The binder, a nanobody, covered a surface of helices and adjoining loops in the N-terminal part of a GntR family transcriptional regulator from Pseudomonadota, where hydrophobic side chains lay among polar ones. All structures and binding effects described here were computed, and none was measured.

Target sequence: MTGDARPIFRQIVDGIRKEIASGTLPTGSKLPSVRGLAMQLTINANTVAKAYNELTDLGLVESKKGLGLFVTQQQCTLSEEERTQKLEQATDDFINEIISLGFSHREIIEHVQGQLQTINKQDKER

Starting nanobody sequence: EVQLVESGGGLVQAGESLRLSCAASGSSISDYAVGWYRQPPGKQREGVAAITYFGLKIYAESVKGRFAISKANAKNTVYLQMNSLRPEDTAVYYCKVVKDDVLYWGQGTQVTVSS

Folding the sequences together gives this model.
């Protein structure tokens, strides 16, 4: 079975979120325009616009009149309660999926910790 | 002004892997988007994967989870790692750079996947 095939707009949202979280796109960075990114990726401009609208709704980017789209200070628009609920649900789904695989609690924790460290790892010249 | 040279193509069996390289010269590609495209026999050229200057990567749905694009700024080179190859991946693979709204294409490298 082939791997997960997310729609392109989801790939853009998730990818930009990842680059913001890792610091590759720091606060105040300017993103390409909708048309510019669509041309660079050879995709429909509406797909880019959809991705940018979702990033704006998440509070990750903002439009500055006449200047373009910029990475904001990382303030989530969800309430603290909504953020906690999403974390709890995602964690429950993760545990349910892996519970029969025989990993110890320590193995699971170390794997998750390693994946999080990959996101936060400083850029290395390669 | 930018020249692109693809390499790494060849004949492989289904399930095997290849790594394509796109070496750029004449200008640094660190500030530009680079993409991989392919033209299957008798078909139109289609997008495979792209990476922006800030690291956003996208993939066609048919290759997601099997192919990985990466960039080596020190070598001015972009790579496409192709795993779990299938006969339908047979195509001429091209890299593209978009610099200042001008498209630059490589000459292409043939990938043939036999069953």
């Amino acid at each position: 079975m082939t791997g997960d095939a997310r729609p392109i707009f989801r790939q853009i949202v998730d990818g930009i979120r990842k680059e913001i979280a890792s610091g590759t796109l720091p606060t105040g960075s300017k993103l390409p325009s909708v048309r510019g990114l669509a041309m660079q990726l050879t995709i429909n401009a509406n797909t880019v616009a959809k991705a940018y609208n979702e990033l704006t709704d998440l509070g990750l980017v903002e439009s500055k009149k006449g200047l373009g789209l910029f990475v904001t200070q990382q303030q989530c628009t969800l309430s603290e309660e909504e953020r906690t609920q999403k974390l709890e649900q995602a964690t429950d789904d993760f545990i349910n999926e892996i519970i029969s695989l025989g990993f110890s609690h320590r193995e699971i924790i170390e794997h998750v910790q390693g994946q999080l460290q990959t996101i936060n790892k400083q850029d290395k010249e390669r | 002004e930018v020249q692109l040279v693809e390499s790494g193509g060849g004949l492989v069996q289904a399930g095997e892997s290849l790594r394509l390289s796109c070496a750029a010269s004449g200008s640094s590609i660190s500030d530009y988007a680079v993409g991989w495209y392919r033209q299957p026999p008798g078909k139109q050229r289609e997008g495979v994967a792209a990476i922006t200057y800030f690291g956003l990567k996208i993939y066609a749905e048919s290759v997601k989870g099997r192919f990985a694009i990466s960039k080596a700024n020190a070598k001015n080179t972009v790579y496409l790692q192709m795993n779990s190859l299938r006969p339908e991946d047979t195509a001429v693979y091209y890299c593209k750079v978009v610099k200042d709204d001008v498209l630059y294409w490589g000459q292409g490298t043939q990938v043939t996947v036999s069953s």

Residues were numbered sequentially along each chain, without an antibody numbering scheme. At the start, the binder's CDR2 lay against the target's helical Q11, I12, G15, L37 and L41 and loop residues L25 and P32. CDR1, CDR3 and framework Y37 met target M39, Q40 and T42. Each step edited the binder's working design, the best obtained up to then.

## Step 1: I58->L/K96->F

The I58->L/K96->F variant was modeled, and the pair appeared to impair binding severely. In CDR2, I58 had packed against target Q11 and L41, while K96 in CDR3 had hydrogen-bonded to target T42. No reliable pose emerged for the variant. Phenylalanine cannot supply that bond and leucine branches differently from isoleucine, so either edit could have been responsible. Both were discarded.

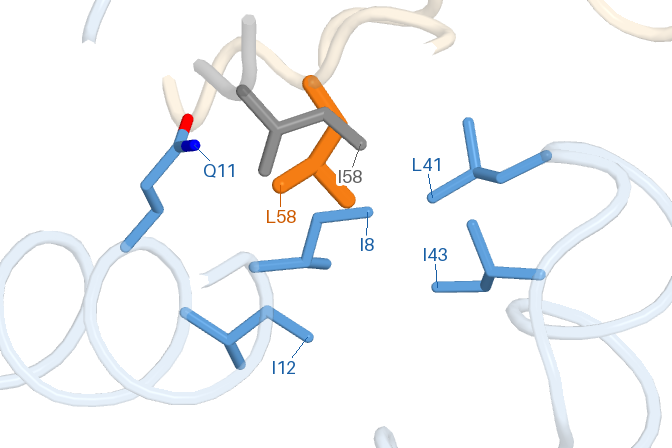
I58->L is shown near target I8, Q11, I12 and L41, with the old side chain gray, the new one orange and target residues blue. The close-ups each come from a single predicted structure, whose polar contacts are dashed; a bond that most other predictions lack is treated as absent in the text.

## Step 2: F54->D/I58->Y

The binder with F54->D/I58->Y was a far weaker predicted hit than the working design. F54 in CDR2 had rested on target L25 and P32, and I58 on target Q11 and L41, but the variant could not be placed with confidence. A carboxylate facing nonpolar side chains and a bulky ring at 58 were both plausible liabilities. Neither was kept.

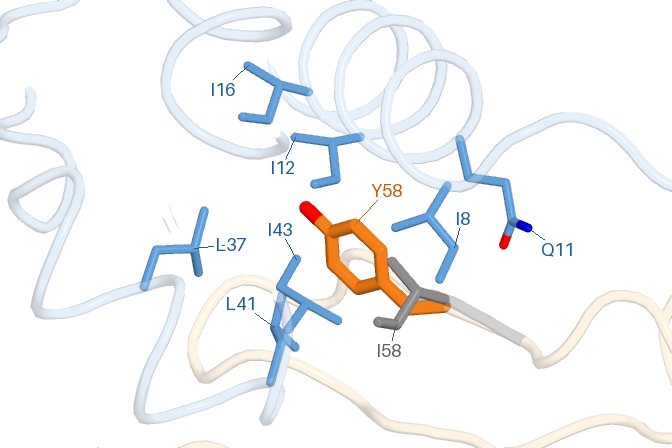
I58->Y, overlaid on the earlier pose, is shown with target I8, Q11, I12, L37 and L41.

## Step 3: I58->T

Predicted binding after I58->T was worse than that of the working design, and the edit was dropped. The packing on target Q11 and L41 gave way to an uncertain pose. Threonine retains isoleucine's branch at the beta carbon but is shorter and carries a hydroxyl, which probably suited the nonpolar L41 poorly.

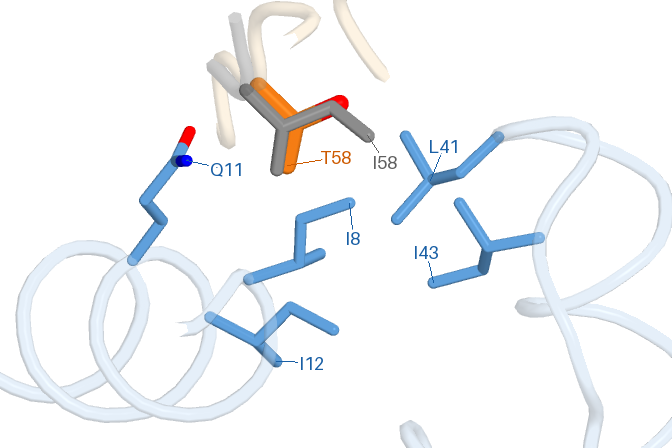
I58->T is shown beside target I8, Q11, I12 and L41.

## Step 4: I58->V

The I58->V variant was assessed next, and its computed binding was on par with that of the working design. Valine lost the contact with target Q11 but stayed on target L41, against which binder A50 now also packed. Since valine and threonine are nearly the same shape, the contrast suggested that nonpolar character mattered more here than one carbon of length. I58 was retained.

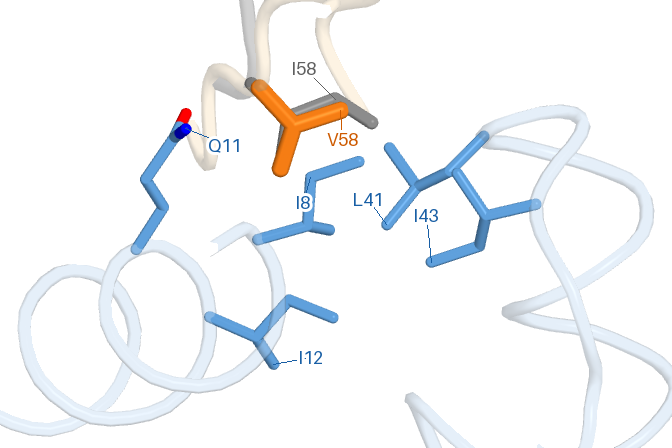
I58->V is shown among target I8, Q11, I12 and L41.

## Step 5: F54->M/D101->P

Relative to the working design, F54->M/D101->P was predicted to disfavor complex formation. F54 had contacted target L25 and P32, and D101 in CDR3 had lain against target M39; the variant yielded no dependable arrangement. Methionine replaced a flat ring with a flexible chain, and proline may have constrained CDR3. Their effects could not be separated, and both were set aside.

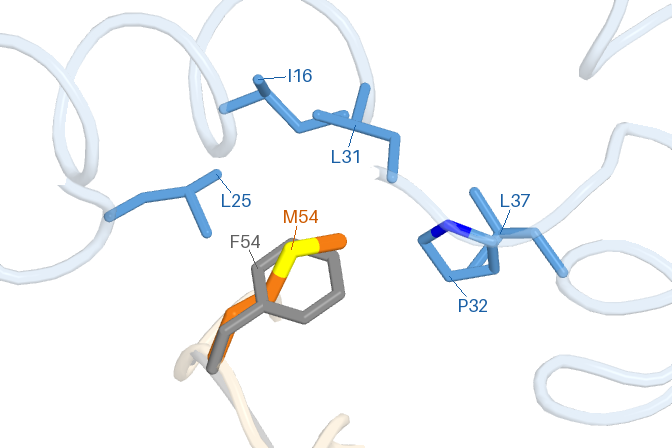
F54->M is shown with target I16, L25, L31, P32 and L37.

## Step 6: G55->N/V98->T/D101->F

Modeled together, G55->N/V98->T/D101->F appeared to weaken binding greatly. G55 in CDR2 had only grazed target E19, V98 in CDR3 had brushed target M39 and Q40, and D101 had packed on M39. With no trustworthy pose for the variant, this step alone could not distinguish the two polar additions from the swap of a charge for a ring. The working design stood.

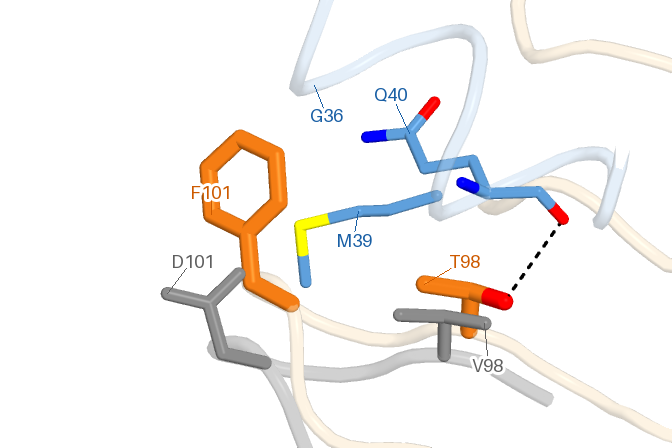
D101->F and V98->T are shown near target G36, M39 and Q40.

## Step 7: Y53->F

With Y53->F, the binder was a much weaker hit in the prediction, and tyrosine stayed. This CDR2 residue had made only glancing contact with target K30 and P32, yet removing its hydroxyl left the binding mode unresolved. The contacts did not explain so large a loss.

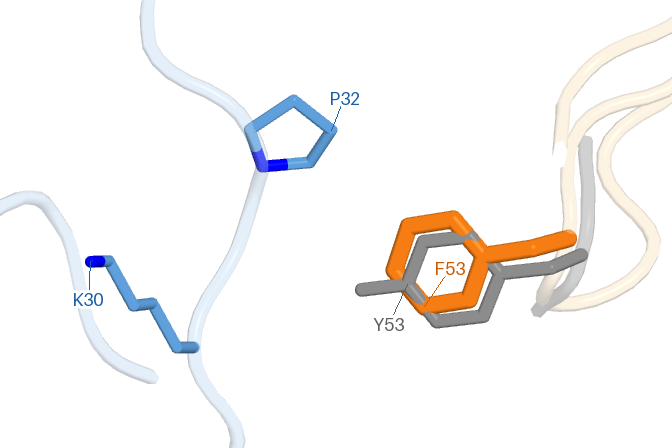
Y53->F is shown next to target K30 and P32.

## Step 8: F54->L/D101->Y

Expected binding after F54->L/D101->Y fell far below that of the working design. Neither the contacts of position 54 with target L25 and P32 nor that of 101 with target M39 could be confirmed, because the pose was unreliable. Leucine offered less surface than phenylalanine, and position 101 again received a large ring. Either may have contributed, and both were rejected.

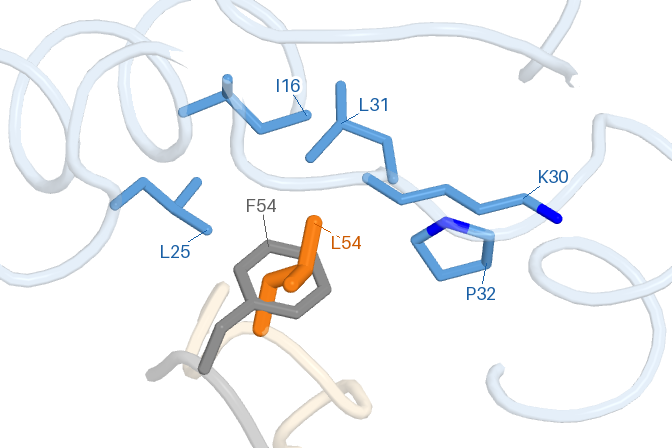
F54->L, superimposed on the earlier pose, is shown with target I16, L25, L31 and P32.

## Step 9: L56->I/Y59->L

For the L56->I/Y59->L variant, modeled binding was much weaker, and neither CDR2 edit was adopted. L56 had packed on target I12, G15 and L37, and Y59 had formed a backbone hydrogen bond to target Q11. The variant found no well-defined position. Glycine leaves a hollow on a helix that leucine may have fitted better than isoleucine, although losing the Y59 ring could also have unsettled the loop.

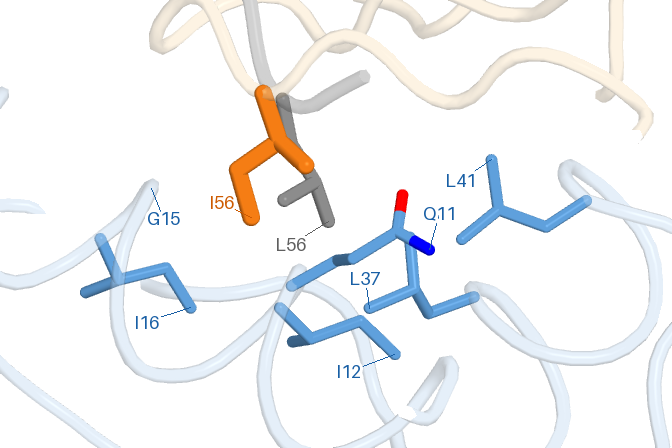
L56->I is shown against target Q11, I12, G15, I16 and L37.

## Step 10: G55->N/V98->T

Compared with the working design, G55->N/V98->T was predicted to favor complex formation, and both edits were carried forward. Where glycine had scarcely reached target E19, N55 packed against it and formed a hydrogen bond, as an amide readily does with a carboxylate. T98 kept only a light contact with target Q40. The new bond was a plausible source of the gain, though neither edit was tested alone. Step 6 differed only by D101->F, which implicated that edit in the earlier loss.

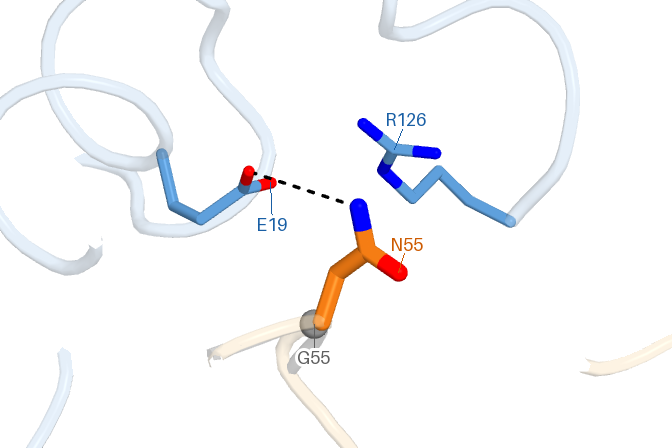
G55->N is shown with target E19 and R126.

## Step 11: F54->Y

In the model, F54->Y appeared to impair binding sharply, and it was not kept. F54 had by now been packing on target I16, L25 and P32. Tyrosine held only L25, and binder T52 lost its contact with target L41. The added hydroxyl probably fitted poorly in this nonpolar patch and shifted the neighboring part of CDR2.

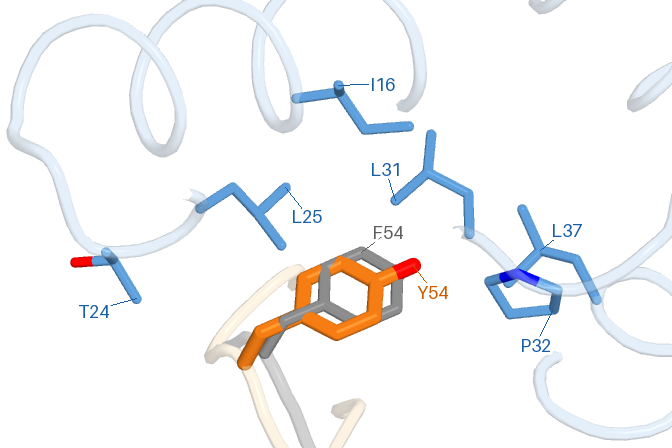
F54->Y is shown among target I16, T24, L25, L31, P32 and L37.

## Step 12: Y32->L/Y53->S/L103->W

The binder with Y32->L/Y53->S/L103->W was a stronger predicted hit and became the working design. Position 32 in CDR1 had no persistent target contact before or after, and S53 gave up tyrosine's packing on target P32. In CDR3, L103 had made no lasting contact, whereas W103 packed on target T42 and hydrogen-bonded to the backbone of target M39. An indole offers both a broad face and an NH donor, making tryptophan a likely contributor, but no variant isolated it.

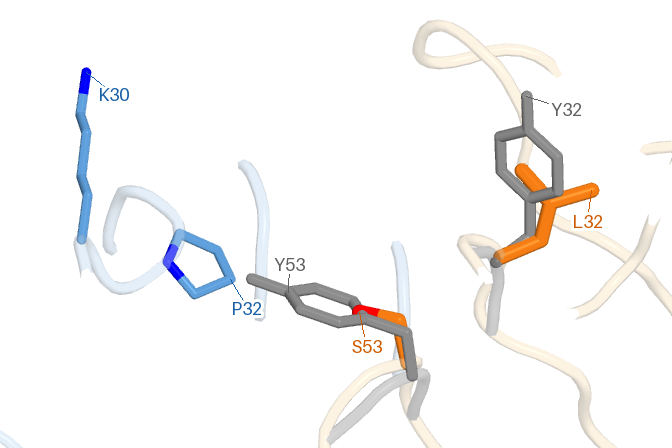
Y53->S and Y32->L are shown with target K30 and P32.

## Step 13: L56->D

Computed binding after L56->D was far worse, so leucine remained. It had lain across target I12, G15, I16 and L37, and with aspartate no credible pose was obtained. Burying a carboxylate on this nonpolar surface would cost it its hydration, and the nearby target E19 may have added repulsion.

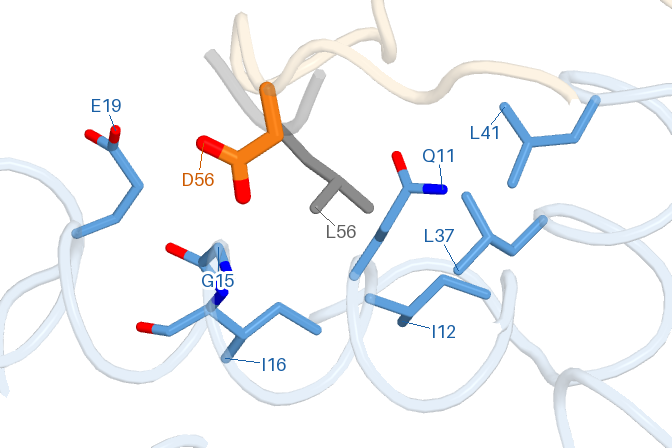
L56->D is shown with target I12, G15, I16, E19 and L37.

## Step 14: I58->F/T98->V

When the I58->F/T98->V variant was assessed, its predicted binding was much weaker, and both edits were discarded. I58 had packed on target I8 and L41, and T98 on target Q40; the variant's placement was uncertain. Valine at 98 had been compatible with the starting interface, so crowding by the ring at 58 was the likelier cause, though this remained untested.

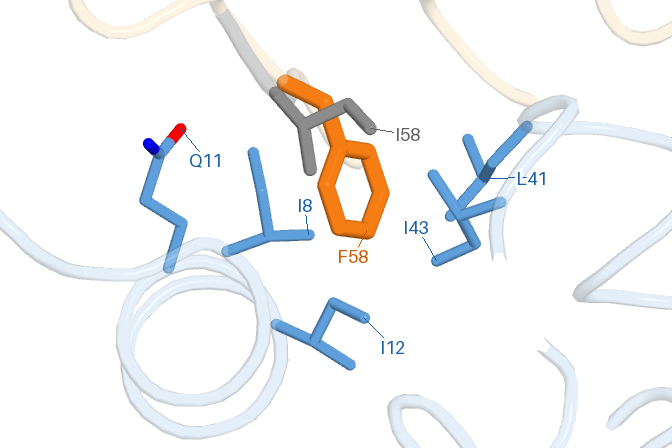
I58->F, laid onto the earlier pose, is shown with target I8, Q11, I12 and L41.

## Step 15: A50->S

Relative to the working design, A50->S seemed to favor complex formation in the model, and it was carried forward. In CDR2, alanine had only skimmed target L41, while serine lightly touched target M1, Q40 and L41. The small hydroxyl may have helped the loop settle, but it formed no identified hydrogen bond to the target, and these faint contacts did not account for the gain.

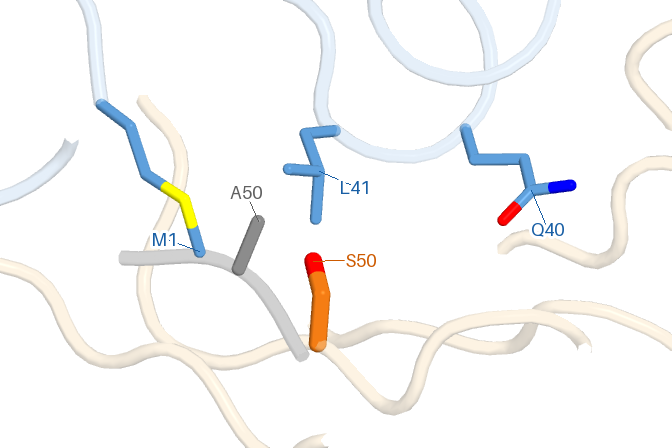
A50->S is shown near target M1, Q40 and L41.

## Step 16: T98->S

The T98->S edit appeared to impair modeled binding substantially, and threonine was retained. T98 had packed on target Q40, whereas serine merely brushed target M39 and Q40. Elsewhere, binder L56 lost its contact with target E19, and binder I58 lost that with target M1. Serine lacks the beta branch shared by threonine and the original valine, which may have helped seat the whole binder.

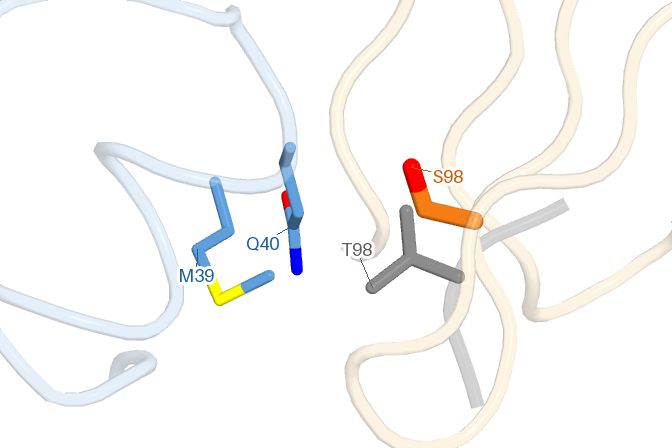
T98->S is shown beside target M39 and Q40.

## The final design and the target's preferences

The best design came from step 15 and carried Y32->L/A50->S/Y53->S/G55->N/V98->T/L103->W. It had a confidently modeled interface and far better predicted binding than the start.

Final nanobody sequence: EVQLVESGGGLVQAGESLRLSCAASGSSISDLAVGWYRQPPGKQREGVASITSFNLKIYAESVKGRFAISKANAKNTVYLQMNSLRPEDTAVYYCKVTKDDVWYWGQGTQVTVSS

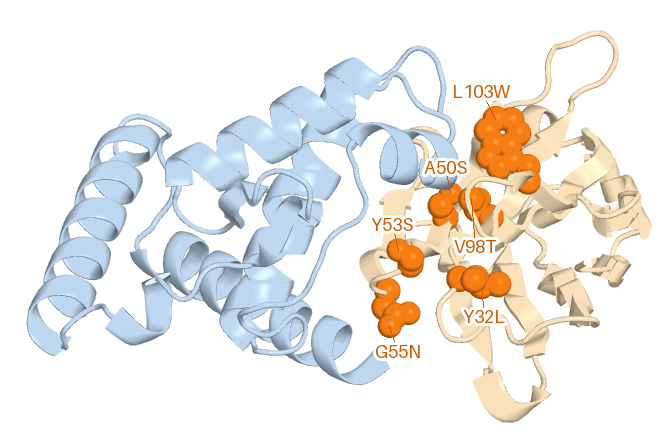
The final complex is shown with the target pale blue, the binder pale orange and the side chains that differ from the start as orange spheres.

Some contacts changed between models. In the final one, binder S53 hydrogen-bonded to target Q40, while the bond from binder N55 to target E19 was no longer evident.

On the target's hydrophobic surface, the predictions favored closely fitted nonpolar side chains from CDR2: phenylalanine at 54 against target I16, L25, L31, P32 and L37; leucine at 56 over target G15; and isoleucine at 58 against target I8, I12 and L41, with valine comparable when tested. Binder T52 added packing on target L37 and L41, and binder Y59 a backbone hydrogen bond to target Q11.

Around target M39, Q40 and T42, they favored hydrogen bonding from binder Y37, S53, K96 and W103, supported by packing from A33, D101 and a beta-branched residue at 98. Serine was preferred to alanine at binder position 50, whereas L32, S53, N55 and W103 were each supported only within a combination.

The predictions argued against added hydroxyls at binder positions 54 and 58, aspartate at 56, serine at 98, and phenylalanine at 53 or 101. Rings at 58 were also suspect, although they were tried only alongside other edits.